Researcher: The target is a polymerase nucleotidyl transferase domain-containing protein from Rhodospirillales.

Target sequence: MKTVQDILPPDQAAQVVAYKAAVERELPGRVARVVLFGSRARGDATEDSDYDLAVYVRDMGDRLAVGETLSDAAYEYVLRGVFIRAIPFPASELEQEPHSELAENIAHDGVVVQ

Starting binder: MSEEKREELEKRFEVFSKLAEEVLEAVANNESVPKDKREAIHRYARLSLRKLKEKLEDPSSDPEDVEYSLDPRNFVLIRARKRLKEASQ

Modeller: Every structure and effect on binding discussed here comes from computation, not experiment.

Researcher: If the starting binder acquires p.Tyr44Lys, which way would binding move?

Modeller: Sharply downward, the predictions say. Tyr44, in the binder's second helix, rests against the target's Val78 and Phe83. With lysine, no reliable bound arrangement emerges. A flexible, charged chain is probably a poor substitute for a ring on this hydrophobic patch.

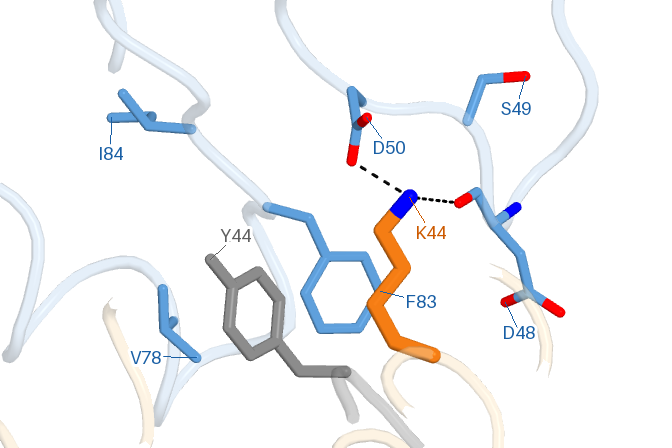
Binder substitution p.Tyr44Lys near target Val78 and Phe83, with the old side chain gray, the new one orange and target residues blue. Each close-up shows one of several predicted models, with close polar atoms joined by dashes; the text follows the consensus of the predictions, so the two can differ.

Researcher: Would you keep or drop p.Asp65Glu/p.Val76Ala?

Modeller: Drop it; predicted binding suffers. Both sit in the binder's third helix. Glu65 preserves aspartate's salt bridge to target Arg85 and its contact with Leu102. Val76 lies against target Ser71, Tyr75 and Val78, whereas alanine only grazes Ser71. Lost packing is a plausible cause, but this mutant cannot separate the substitutions.

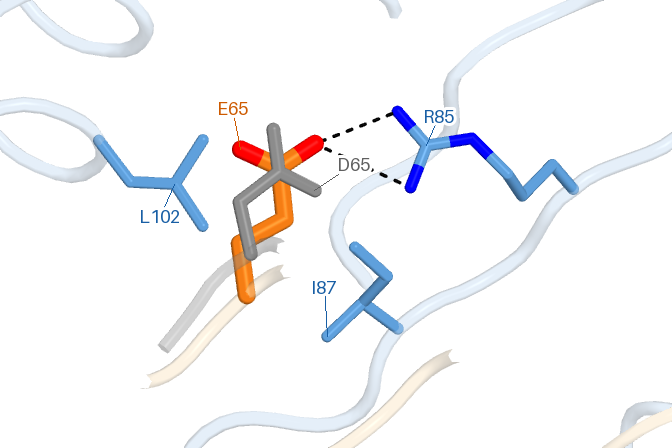
Binder p.Asp65Glu with target Arg85, Ile87 and Leu102.

Researcher: Is p.Ala40Glu/p.Tyr68Phe a poorer binder than the parent?

Modeller: Yes, a far poorer one in the model. In the second helix, Glu40 keeps alanine's contact with target Leu79 and hydrogen-bonds to target Tyr75, but neighboring binder Lys37 loses Leu79. In the third, Phe68 retains tyrosine's contacts with target Ile87 and Pro88 and adds Arg63. A carboxylate beside leucine may be costly, though either substitution could be responsible.

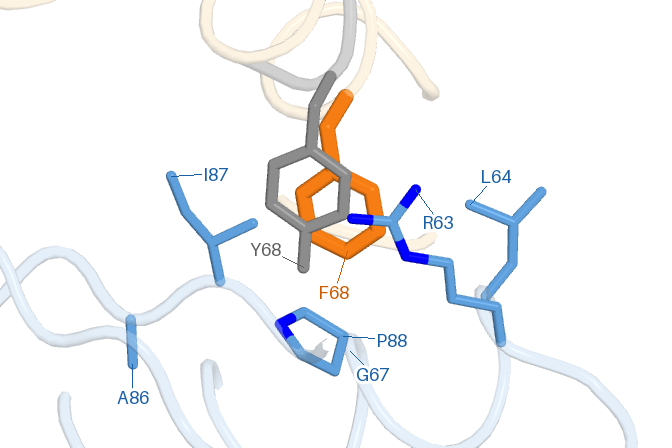
Binder p.Tyr68Phe with target Arg63, Ile87 and Pro88.

Researcher: Where would p.Ser60Asn/p.Ser61Ala take binding?

Modeller: Downward, most likely. Both serines, in the loop before the binder's third helix, brush target Glu101. Ala61 still does, while Asn60 makes no lasting contact. Nearby, binder Asp62 loses its hydrogen bond to the Glu101 backbone, so the serines may help by shaping the loop.

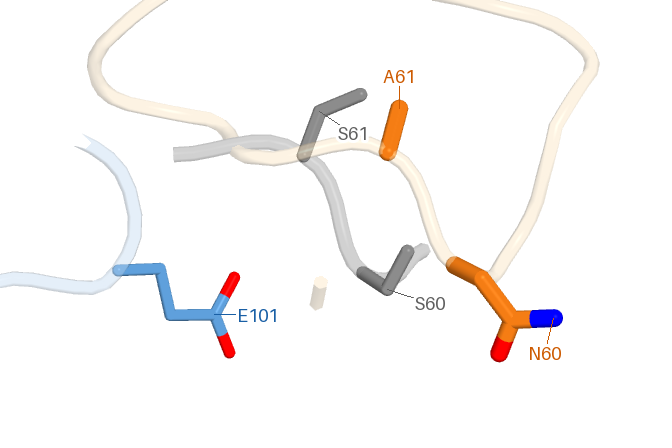
Binder p.Ser60Asn/p.Ser61Ala with target Glu101.

Researcher: Would you keep p.Val76Ala on its own?

Modeller: No; modelled binding weakens. Valine's snug contacts give way to glancing ones with target Ser71, Ala74 and Val78, and binder Arg79 loses touch with Ser71 too. Alanine seems too small for this spot, which could also account for the earlier double mutant.

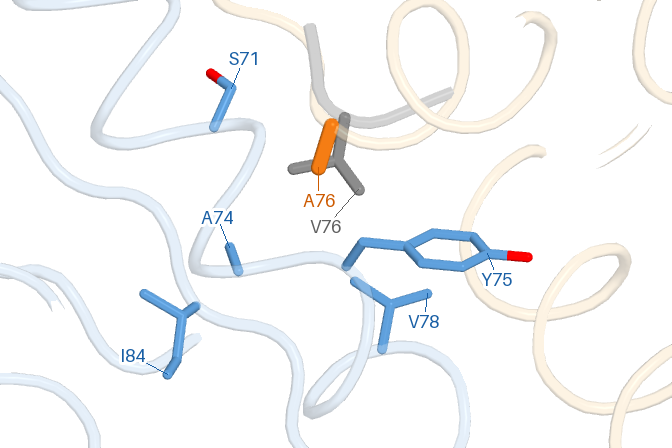
Binder p.Val76Ala with target Ser71, Ala74, Tyr75 and Val78.

Researcher: Does p.Tyr68Phe/p.Arg83Glu bind more poorly than the parent?

Modeller: No, it is predicted to bind better, and becomes the parent. Without the hydroxyl, Phe68 reaches target Arg63, Leu64 and Gly67 as well as Ile87 and Pro88. Late in the third helix, Glu83 gives up arginine's hydrogen bond to the target's Asp72 backbone but stays against Tyr75. Neither earns the credit alone, although Phe68 being tolerated here casts suspicion on Glu40 in the earlier pair.

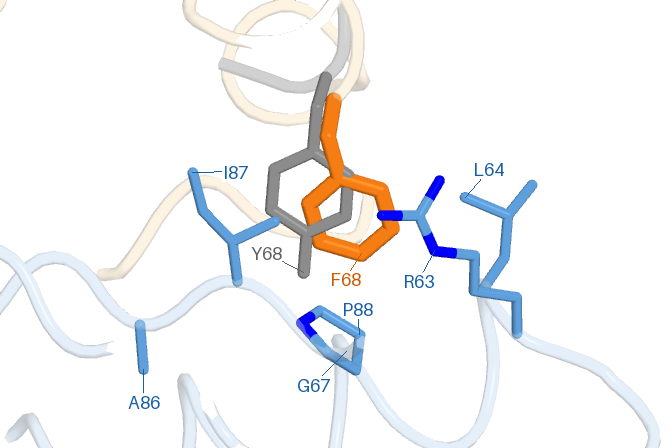
Binder p.Tyr68Phe with target Arg63, Leu64, Gly67, Ile87 and Pro88.

Researcher: Suppose this parent acquires p.Arg43Ile. Which way does binding go?

Modeller: Down, by prediction. From the binder's second helix, Arg43 forms a salt bridge with target Asp48 and leans on Phe83. Isoleucine holds neither contact, presumably lacking both the charge and the reach.

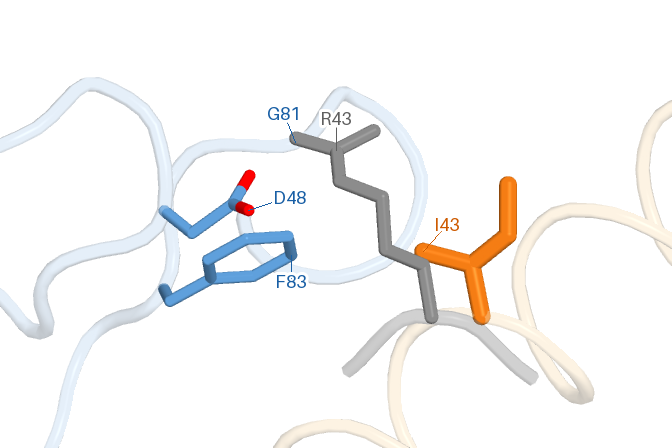
Binder p.Arg43Ile with target Asp48, Gly81 and Phe83.

Researcher: Keep or drop p.Asp62Glu?

Modeller: Drop it; computed binding suffers badly. The binder's loop residue Asp62 hydrogen-bonds to the backbone of target Glu101 and Leu102. Glutamate merely skims target Ser100, and binder Asp65 loses its salt bridge to target Arg85. The charge is unchanged, so the extra methylene probably pushes the carboxylate out of register with the backbone.

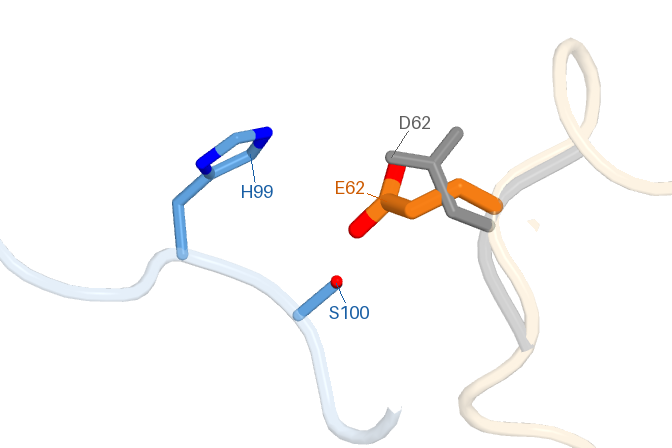
Binder p.Asp62Glu with target His99 and Ser100, the old binder laid onto the new pose.

Researcher: Is p.Ser69Thr a poorer binder?

Modeller: No, the model makes it a better one, and it is carried forward. This third-helix residue keeps its hydrogen bond to Arg85 on a target strand, and now also packs against that arginine. The added methyl seems to improve the fit without sacrificing the hydroxyl. Elsewhere, binder Tyr44 gains a hydrogen bond to the target's Ile84 backbone, though some other contacts lapse.

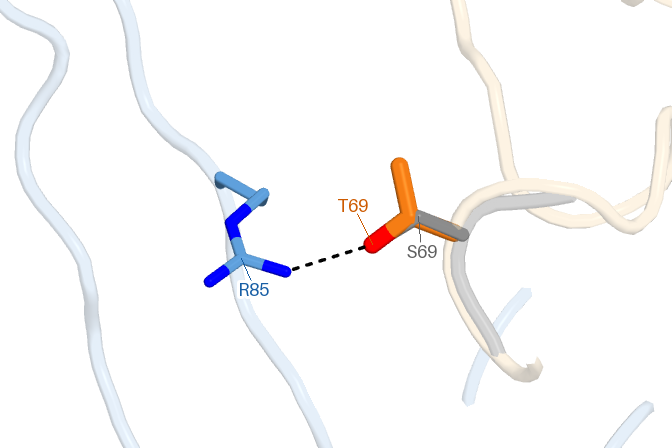
Binder p.Ser69Thr with target Arg85.

Researcher: How would binding move with p.Ser60Asp/p.Arg79Phe?

Modeller: Steeply downward, most likely. Binder Asp60, like serine, only brushes target Glu101. Arg79, in the third helix, forms salt bridges with target Glu68 and Asp72; phenylalanine trades these for packing against Ser71, Tyr75 and Val78. Removing a positive charge and adding a negative one near acidic target residues may both hurt.

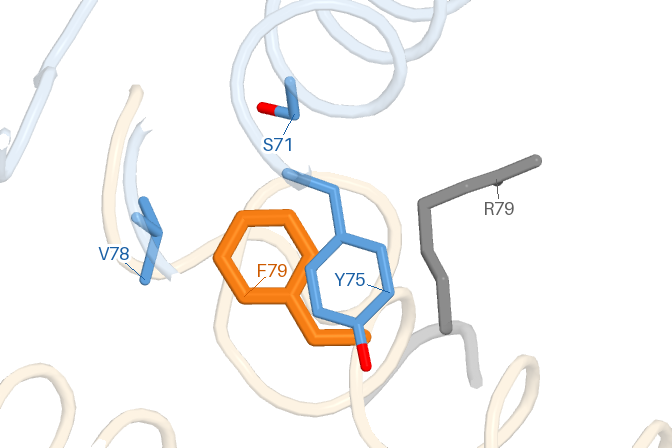
Binder p.Arg79Phe with target Ser71, Tyr75 and Val78, the old binder laid onto the new pose.

Researcher: Would you keep or drop p.Asp71Glu?

Modeller: Keep it as the new parent; predicted binding improves. Asp71, in the binder's third helix, scarcely meets target Leu64, while the longer glutamate reaches a salt bridge with target Arg63. The binder also shifts: its Arg50 pairs with target Asp48, and its Arg43 hydrogen-bonds to the Glu47 backbone. The gain may therefore extend beyond the substituted residue.

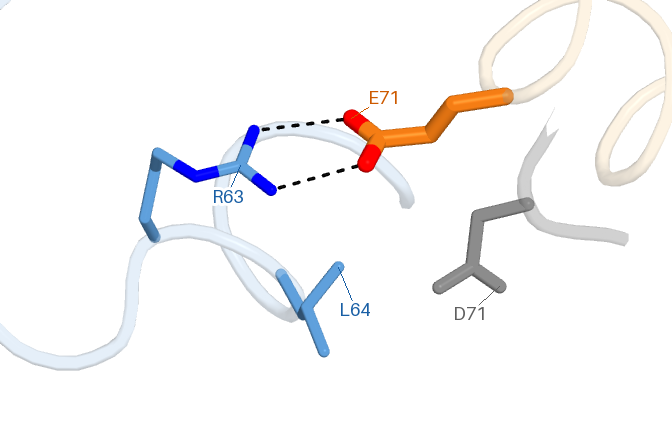
Binder p.Asp71Glu with target Arg63 and Leu64.

Researcher: Is p.Lys37Leu poorer than that parent?

Modeller: No, about equivalent in the predictions, so the parent stays. Either side chain packs from the binder's second helix against target Leu79. Lysine's hydrocarbon stem apparently already supplies what leucine offers.

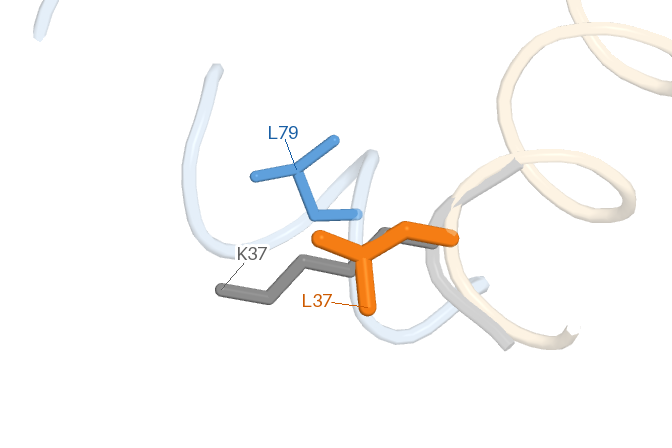
Binder p.Lys37Leu with target Leu79.

Researcher: If the parent acquires p.Asp36Glu/p.Val76Ile, where does binding go?

Modeller: Probably nowhere, and the parent is retained. Binder position 36, in the second helix, hardly contacts target Leu79 with either acid. Ile76 keeps valine's contacts with target Tyr75 and Val78 and adds Ser71 and Ala74. There appears to be room for the larger branch, but no evident reward.

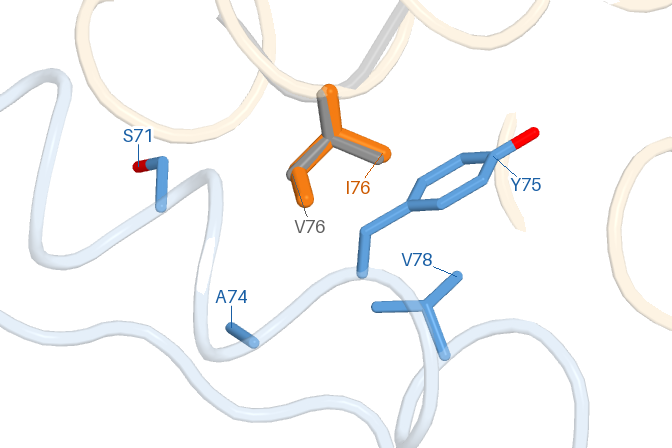
Binder p.Val76Ile with target Ser71, Ala74, Tyr75 and Val78.

Researcher: Keep or drop p.Asp65Glu/p.Arg79Glu?

Modeller: Drop it; modelled binding falls a long way. Binder Glu65 again maintains the salt bridge to target Arg85. Glu79 still touches target Tyr75, but replaces arginine's salt bridge and backbone hydrogen bond to Asp72 with a like charge beside it. Repulsion is the likelier explanation, though Glu65 is not cleared.

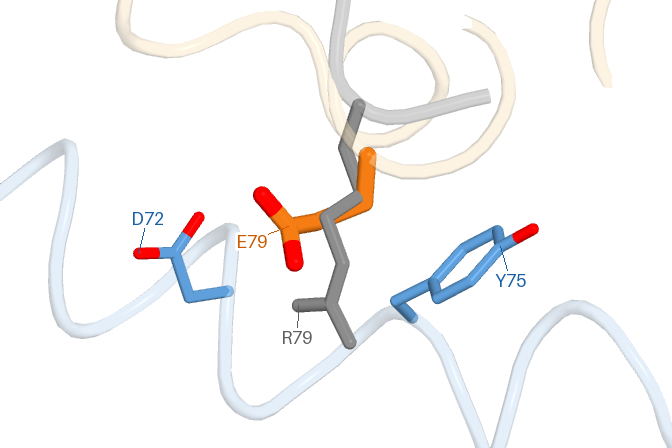
Binder p.Arg79Glu with target Asp72 and Tyr75.

Researcher: Does p.Arg79Lys make a poorer binder?

Modeller: No, its computed binding is much the same, and the parent stands. Lysine lies against target Asp72 and Tyr75 without arginine's salt bridge or hydrogen bond. Those particular bonds thus seem dispensable; a long, positive side chain near the acid may be enough.

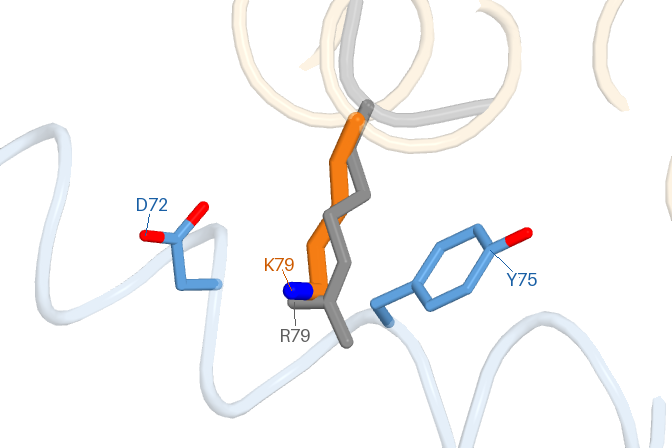
Binder p.Arg79Lys with target Asp72 and Tyr75.

Researcher: Which way would p.Glu64Phe/p.Phe68Ser move binding?

Modeller: Neither way, most likely, so it is not adopted. Early in the binder's third helix, Phe64 loses glutamate's hydrogen bond to target Ser100 but packs against Ile87, Phe89 and Leu102. Ser68 gives up the ring's contacts with target Arg63 and Leu102, while still touching Ile87 and hydrogen-bonding to Arg85. A ring one turn away may compensate for the one removed.

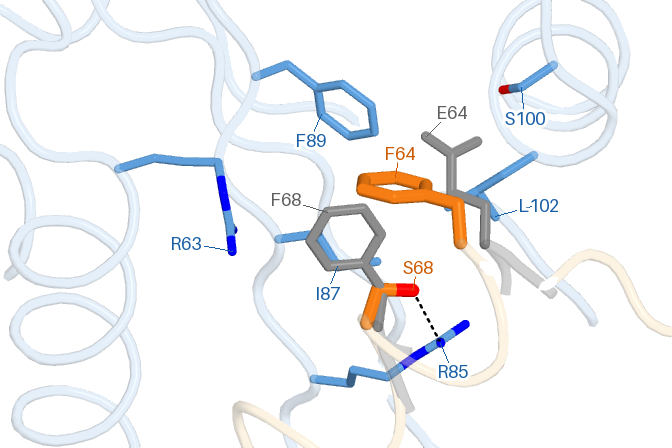
Binder p.Glu64Phe/p.Phe68Ser with target Arg63, Arg85, Ile87, Phe89, Ser100 and Leu102.

Researcher: Which design comes out best overall?

Modeller: The one carrying p.Tyr68Phe/p.Ser69Thr/p.Asp71Glu/p.Arg83Glu. It is predicted to bind far better than the start, with a confidently modelled interface.

Final binder: MSEEKREELEKRFEVFSKLAEEVLEAVANNESVPKDKREAIHRYARLSLRKLKEKLEDPSSDPEDVEFTLEPRNFVLIRARKELKEASQ

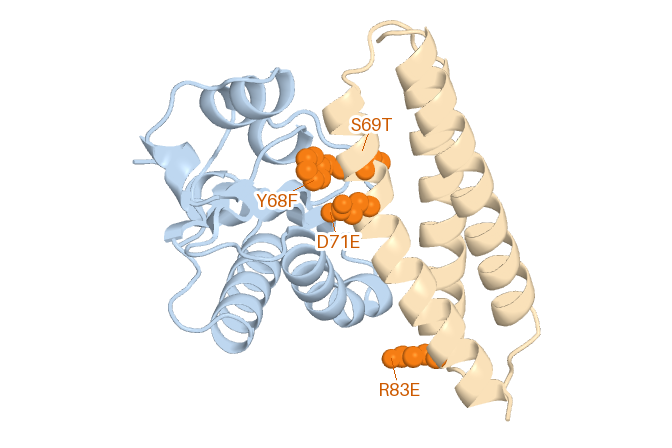
The final complex, with the target pale blue, the binder pale orange and side chains that differ from the start as orange spheres.

Researcher: What does this target want from a binder?

Modeller: The predictions favor hydrophobic cover in two places. The target's Tyr75, Val78, Leu79 and Phe83 suit binder Tyr44 and a branched side chain at 76, either valine or isoleucine. Its Ile87 and Leu102 suit an aromatic ring, supplied by binder Phe68 or perhaps from position 64.

Around those patches, they favor complementary polar groups of the right length. Binder Arg43 faces target Asp48, and arginine or lysine at 79 faces target Asp72. Binder Asp65 and Thr69 engage target Arg85, and binder Glu71 reaches Arg63. The short Asp62 fits the target backbone around Leu102, probably helped by the binder's serines at 60 and 61.

In the binder, they argue against lysine at 44, isoleucine at 43, glutamate at 62 and alanine at 76. Glutamate at 40 and loss of the positive charge at 79 also look unfavorable, though that evidence comes only from double mutants.